The target was the citrate lyase acyl carrier protein from Streptomyces, or possibly one domain of it: MTDSTTAHAVTVGTRQSGDVLVVLRPHPRLVLRVHSPVADLVGDRLRTLGLEALRAAGITAAGVEIHDNAASEWIVRARLRTAVRRWHAATAGEAQATTAPAREEKP

The starting design was a minibinder of 71 residues: SFSPEERRFLSALEKAAEKKGMKGASEEYLKKALESYKKNEPGMDVSKLLKILKEDDDTELAVEFLKQFAQ

Predicted complex (target, then binder):
Amino acid sequence: MTDSTTAHAVTVGTRQSGDVLVVLRPHPRLVLRVHSPVADLVGDRLRTLGLEALRAAGITAAGVEIHDNAASEWIVRARLRTAVRRWHAATAGEAQATTAPAREEKP
Amino acid sequence: SFSPEERRFLSALEKAAEKKGMKGASEEYLKKALESYKKNEPGMDVSKLLKILKEDDDTELAVEFLKQFAQ
């Protein structure tokens, strides 16, 4: 029941033709998956772009999924940059909110 | 001469450049970037690109576009 983990997932981009969907979620290690209809051609490159963006942002523990639909690399870089920025914002917000998960419904 | 969709794309680029404080991003600079894009990536038309741009409130797409095609 990893509901708090789901609440802090970051999703950027779309699955449209020519776009890329990037998902970052909490994970104890850095794991990265690439999905693409042409993964044999671009999979290693997309993985490299993802790892470079995470390293540049100082992110050492996250689950990363890259769902490519034939995006040009400049689009991939842009989506990744937005994703890591939103990840940092969400992580900072999570640190402030982690102490208040319970509700007071009944005395 | 640019199509209506291309003009909408240029307008979106202009707004993004202002939001990022990019000095020197004149109308002519943006137009040259678009022409470079059309010459170098003929398989992805501007209408598709405009849809993608509308999904990015953070202006990173516009920045990467200009980095790629204006420099």

The site centred on a helical stretch of the target, where W74, I75 and A78 offered a nonpolar surface beside T82 and the basic residues R77, R79, R81, R85 and R86. A neighbouring segment contributed V12, T14, S17, G18 and D19. The binder faced this site mainly with helices 3 and 4 and the loop between them.

All structures and binding outcomes were predictions drawn from scoring modelled interfaces, and none was measured. Each trial edited the best design so far, termed the parent. Edited positions always belong to the binder, and their contact partners to the target.

## Trial 1: Y37F+E55A+D56T

Y37 in helix 2 grazed W74, while in helix 3 E55 rested against T14 and D56 brushed R79 and T82. With Y37F+E55A+D56T, the design was predicted to bind far more weakly. No reliable binding pose emerged, and the loss could not be assigned to any one edit.

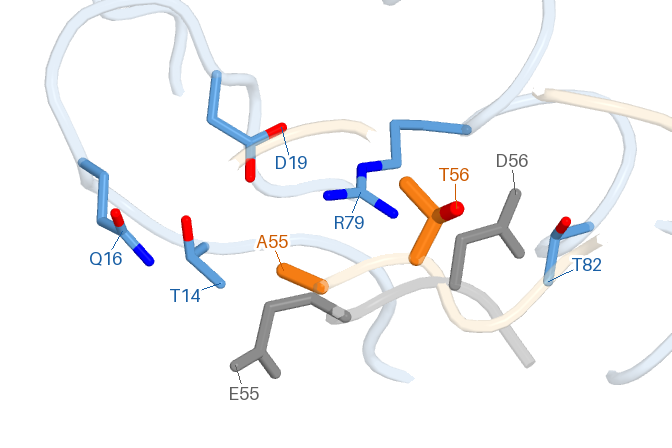
D56T and E55A overlaid on the parent's pose, with old side chains gray, new ones orange and target residues, including T14, R79 and T82, blue. In every panel, a dashed line is a polar contact in that particular model; the text goes by what most predictions agree on, which may be fewer bonds.

## Trial 2: N40E+E55A+E64Q

N40E+E55A+E64Q altered N40 in helix 2, which had no stable contact, E55 beside T14, and E64 in helix 4, which formed salt bridges with R77 and R81. The variant was far inferior by the score and could not be placed with confidence. Neutralising E64 was a plausible cause, though not isolated here.

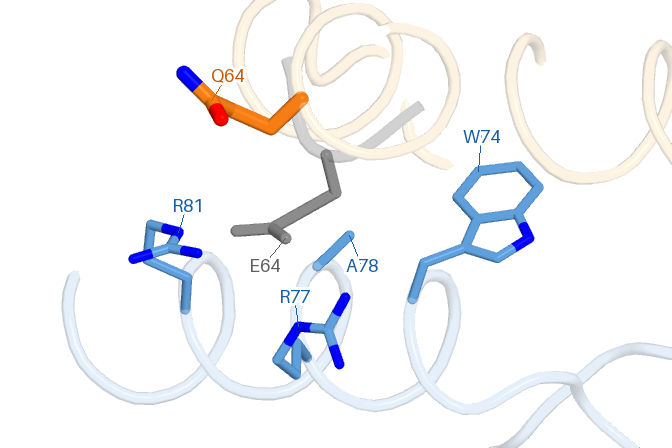
E64Q overlaid on the parent's pose, near target W74, R77, A78 and R81.

## Trial 3: I52F+L61M

I52 in helix 3 touched D19 and made a backbone hydrogen bond with R79; L61 in helix 4 lay against W74, I75 and A78. I52F+L61M left predicted binding essentially unchanged and was not kept. F52 additionally reached G18 and I75, and M61 reached R79, suggesting that broader contact alone was insufficient.

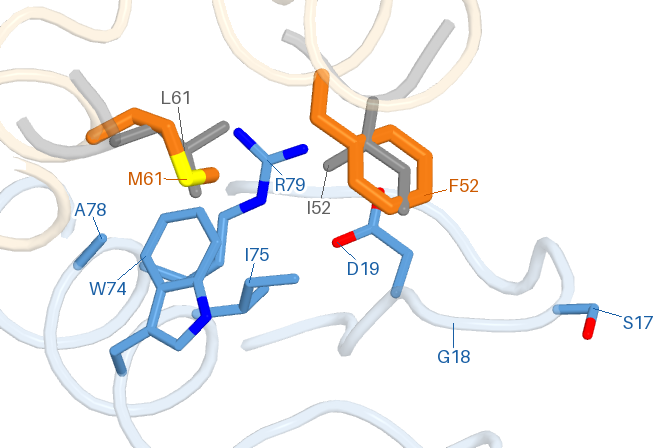
I52F and L61M among target G18, D19, W74, I75 and R79.

## Trial 4: K20R+L61V+Q68H

K20R+L61V+Q68H changed K20 in helix 1, near the similarly charged R85, along with L61 on the nonpolar patch and Q68 in helix 4, against W74. The modelled interface improved, and this design became the parent.

R20 and H68 kept their neighbours, while the smaller V61 lost I75. Binder I52 now touched I75, D58 gained a salt bridge with R79, and D56 gained a backbone hydrogen bond with R86, although E64 lost its bridge to R77. This rearrangement may have helped, but no single edit could be credited.

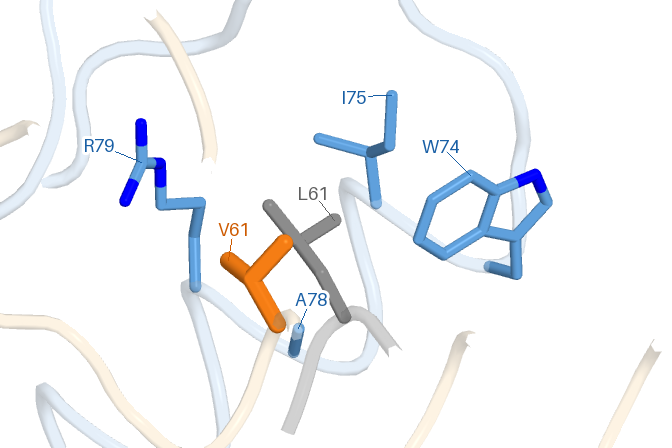
L61V beside target W74, I75, A78 and R79.

## Trial 5: D58L

The loop residue D58 paired with R79 and hydrogen-bonded to T82. After D58L, the modelled interface deteriorated sharply, leaving no dependable pose. Leucine resembles aspartate in shape but can make neither interaction, which probably explained the loss.

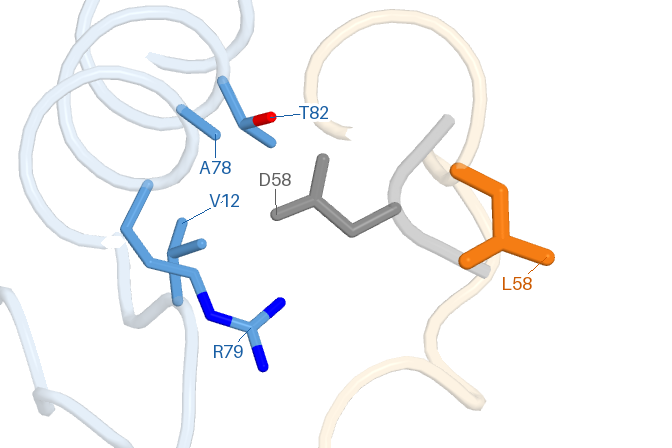
D58L near target V12, A78, R79 and T82.

## Trial 6: K48V+L49F

In helix 3, K48 hydrogen-bonded to S17 and L49 leaned on W74. K48V+L49F was predicted to bind much more weakly. V48 only skimmed Q16 and S17, F49 reached both W74 and I75, and binder D56 lost its backbone bond to R86. Either the lost polar contacts or the added bulk could have been responsible.

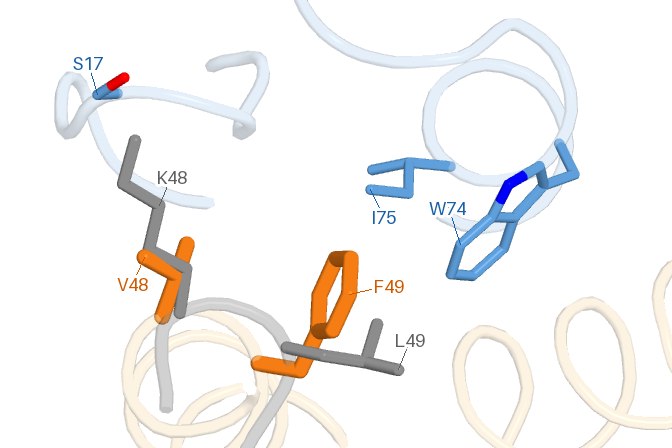
K48V and L49F beside target S17, W74 and I75.

## Trial 7: D56I+F69Y

D56I+F69Y replaced D56, which hydrogen-bonded to the backbone of G13, and F69 in helix 4, which contacted W74. By the score, the result was greatly inferior. Y69 added a hydrogen bond to W74, while I56 kept the backbone bond to R86 but lost G13. Removing the aspartate may have outweighed any gain, though the edits were not separated.

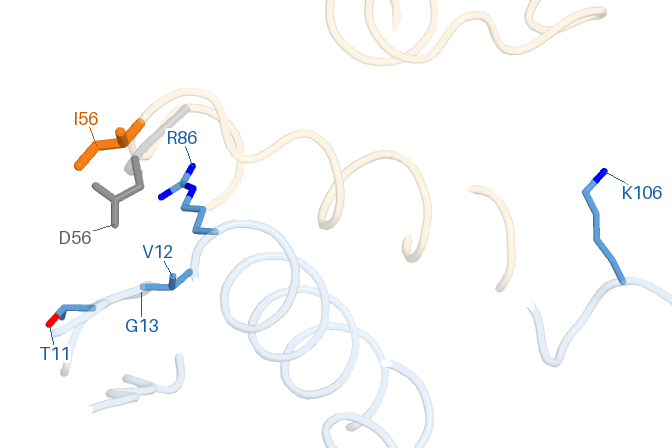
D56I near target V12, G13 and R86.

## Trial 8: E60M+E64L+H68Y

Along helix 4, E60 formed salt bridges with R81 and R85, E64 paired with R81, and H68 touched W74. E60M+E64L+H68Y brought a severe deterioration of the modelled interface, with no trustworthy pose. Nonpolar replacements presumably left the target's arginines without countercharges, although Y68 may also have contributed.

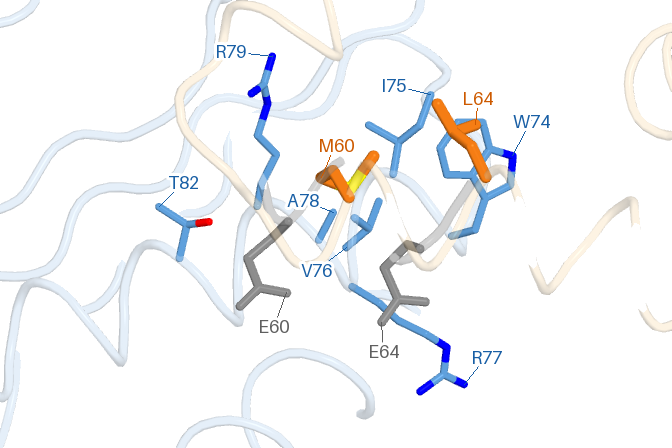
E60M and E64L overlaid on the parent's pose, near target W74, R77, A78 and T82.

## Trial 9: E64D

E64D shortened the side chain that touched A78 and paired with R81, preserving its charge. Predicted binding became far weaker, and the binder's placement was uncertain. Charge alone evidently did not suffice; the position probably needed the reach of glutamate, or its greater preference for helices.

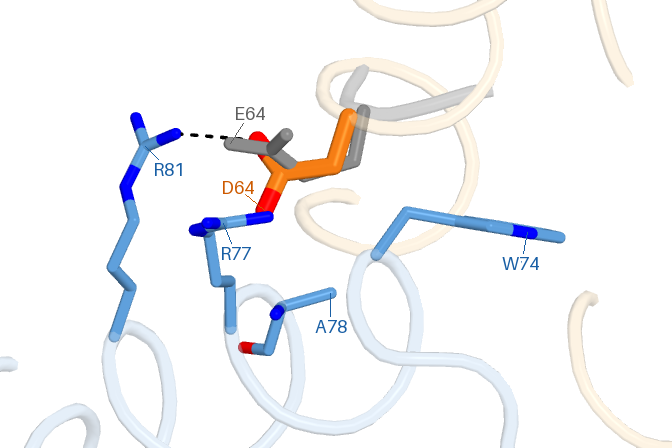
E64D beside target W74, R77, A78 and R81.

## Trial 10: L53I+H68Q

L53I+H68Q changed L53 in helix 3, which lacked a persistent target contact, and restored glutamine where H68 touched W74. The variant was superior by the score and was carried forward.

I53 still made no steady contact, whereas Q68 added a hydrogen bond to R77. Binder D56 gained a salt bridge with R79 and D57 a backbone bond with R86, while I52 traded D19 and I75 for R79, and K48 lost its bond to S17. I53 may have adjusted helix 3 indirectly, but its effect could not be separated from that of Q68.

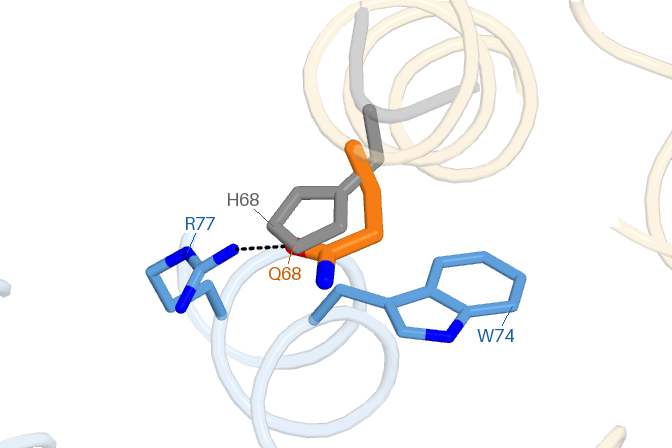
H68Q beside target W74 and R77.

## Trial 11: E64Q

In the new parent, E64 bridged to both R77 and R81. E64Q, which removed charge while retaining length, was predicted to bind far more weakly. Q64 lay against W74, R77 and A78 without salt bridges, the pose shifted, and binder D56 lost its links to R79 and R86. The charge therefore appeared to help anchor the binder.

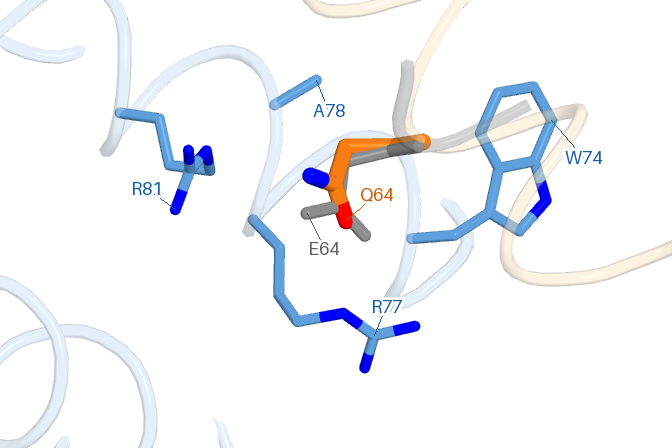
E64Q among target W74, R77, A78 and R81.

## Trial 12: D56T

D56T removed the aspartate that paired with R79 and made a backbone bond with R86. The modelled interface deteriorated greatly. T56 still touched R79 and hydrogen-bonded to it, but a neutral hydroxyl was apparently a poor substitute for a carboxylate.

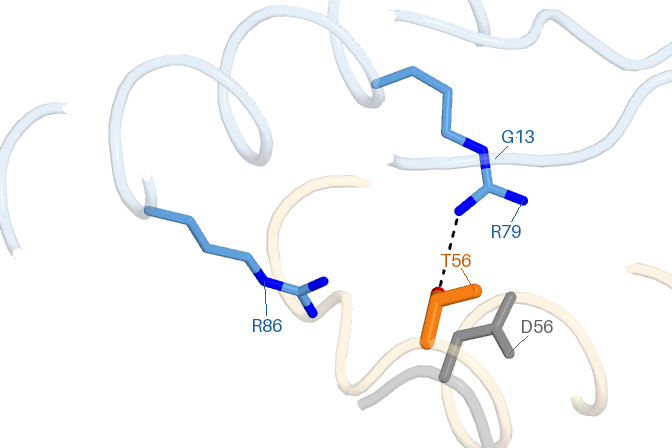
D56T near target G13, R79 and R86.

## Trial 13: I52L

I52, resting against R79, was exchanged for its isomer in I52L. The variant proved far inferior by the score. L52 contacted D19 and I75 and made a backbone bond with R79, but binder D56 lost its salt bridge to R79 and D57 its bond to R86. The altered branching may have unsettled these nearby polar contacts.

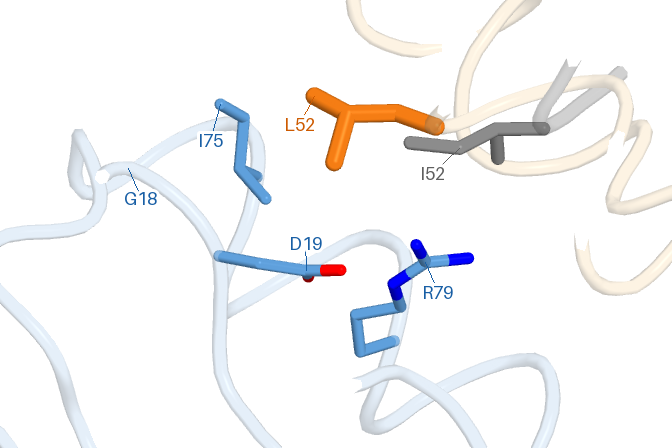
I52L among target G18, D19, I75 and R79.

## Trial 14: F65Y

F65Y added a hydroxyl to a helix 4 ring that lay against W74. Much weaker binding was predicted, and no convincing pose was found. The hydroxyl may have lacked room or a hydrogen-bonding partner, although there were no contacts to confirm this.

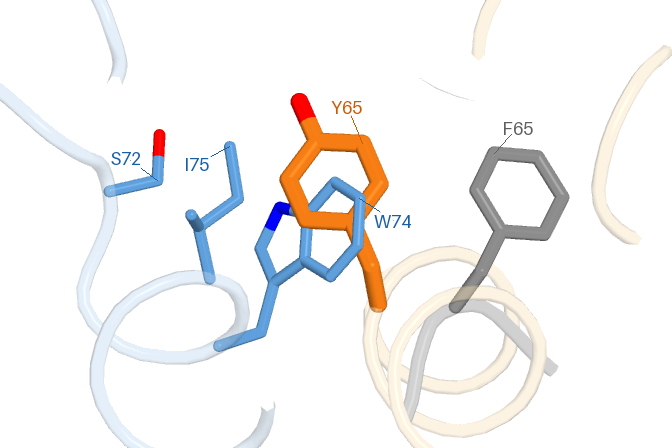
F65Y overlaid on the parent's pose, near target S72, W74 and I75.

## Trial 15: I52R

I52R placed a long, positive side chain where isoleucine touched R79. The design was predicted to bind more tightly and became the parent. R52 formed a salt bridge with D19 and a hydrogen bond to the backbone of G18 while remaining against R79. These specific interactions, unavailable to a nonpolar side chain, probably outweighed repulsion between the arginines.

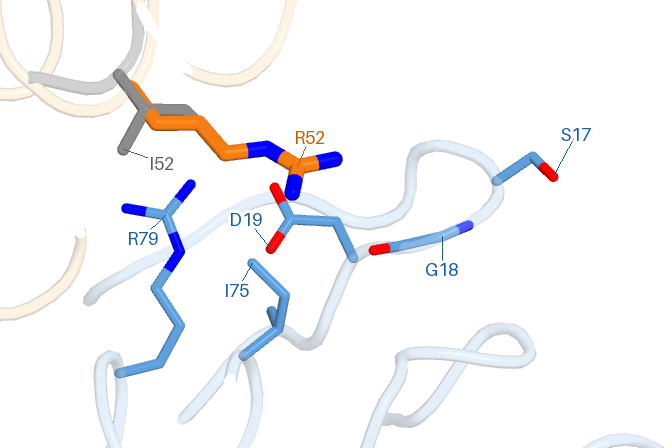
I52R among target S17, G18, D19, I75 and R79.

## Trial 16: E55A+E64Q

E55 now had no lasting target contact, whereas E64 still paired with R77 and R81. With E55A+E64Q, the modelled interface deteriorated markedly. A55 likewise made no stable contact, and Q64 touched W74, R77 and A78 but lost the salt bridges. Given trial 11, the missing charge at position 64 was the likelier cause.

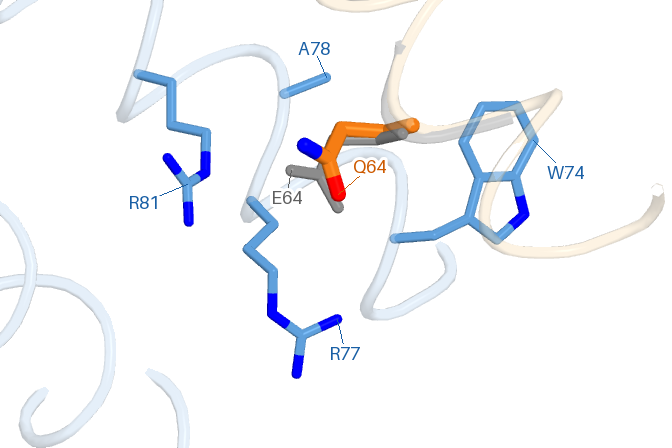
E64Q beside target W74, R77, A78 and R81.

## Trial 17: K48Y+V61W+F65Y

K48Y+V61W+F65Y introduced large aromatics where K48 grazed S17, V61 met A78 and F65 met W74. It was far inferior by the score and had no reliable pose. Tryptophan may have crowded A78, but F65Y alone had already produced a similar outcome.

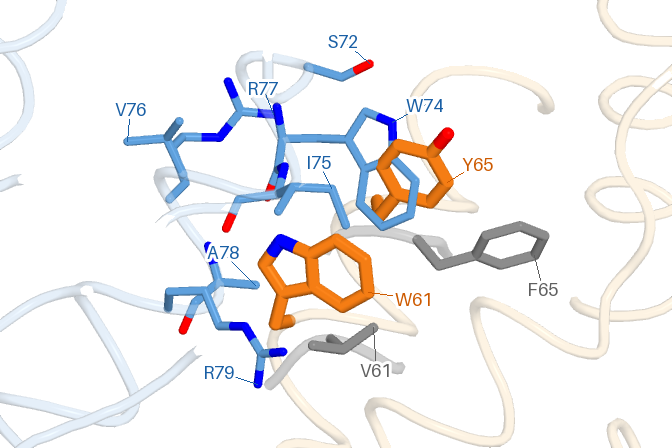
V61W and F65Y overlaid on the parent's pose, near target W74, I75 and A78.

## Trial 18: R52H+F65N+K67D

R52 engaged G18 and D19, F65 contacted W74, and K67 in helix 4 sat near the positive R81. R52H+F65N+K67D was predicted to bind much more weakly, with its placement unresolved. Any relief of repulsion at position 67 was perhaps overwhelmed by losing the arginine and the aromatic ring.

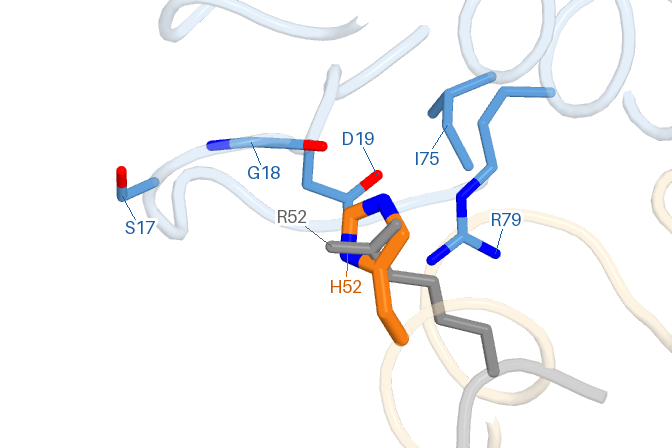
R52H overlaid on the parent's pose, near target G18, D19 and R79.

## Trial 19: E60Q

E60Q neutralised the glutamate that bridged to R81 and R85 and touched A78 and T82. The modelled interface deteriorated severely, and the binder could not be positioned reliably. Because size was nearly conserved, the lost charge was the probable reason.

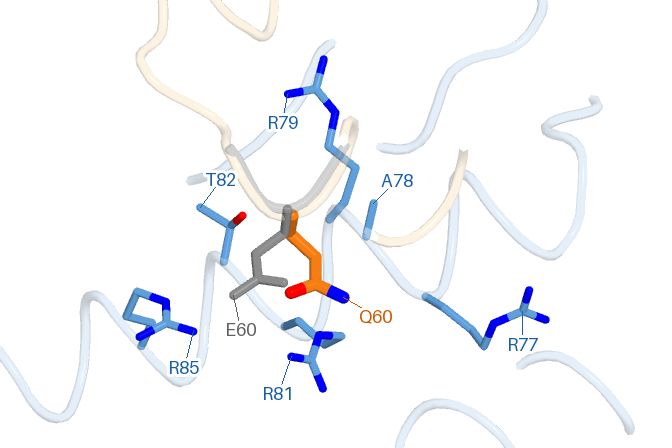
E60Q overlaid on the parent's pose, near target A78, R81, T82 and R85.

## The final design

The best design came from trial 15. It carried K20R+I52R+L53I+L61V, position 68 having returned to glutamine, and was predicted to bind far more tightly than the start, through a confidently modelled interface.

Its sequence was: SFSPEERRFLSALEKAAEKRGMKGASEEYLKKALESYKKNEPGMDVSKLLKRIKEDDDTEVAVEFLKQFAQ

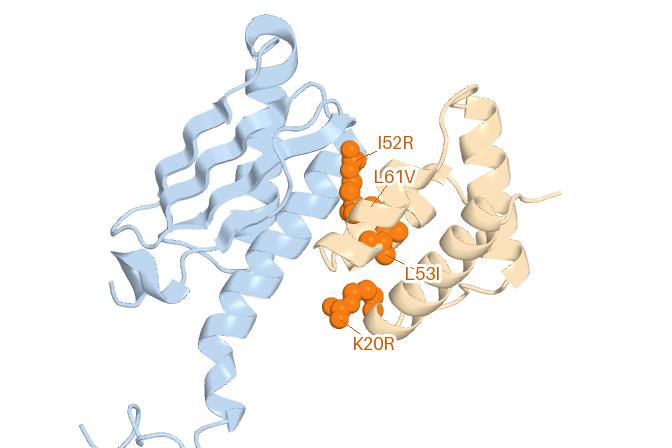
The final complex, with the target pale blue, the binder pale orange and side chains differing from the start as orange spheres.

## What the predictions favoured

Above all, the predictions favoured acidic binder residues facing the target's arginines: D56 and D58 against R79, E60 against R81 and R85, and E64 against R77 and R81. A single neutral replacement at any of these was very costly, as was shortening E64 to aspartate. Position 52 did best with arginine, which reached target D19 and the backbone of G18.

Around target W74, the favoured binder kept nonpolar L49, F65 and F69 alongside Q68, with the compact V61 against target A78. Binder R20, I53 and V61 arrived only in combined edits, so their individual value remained uncertain. The predictions argued against neutralising the interface acids, and against leucine at 52 or tyrosine at 65. More tentatively, since the evidence came from combinations, they also disfavoured large aromatics at 49 and 61.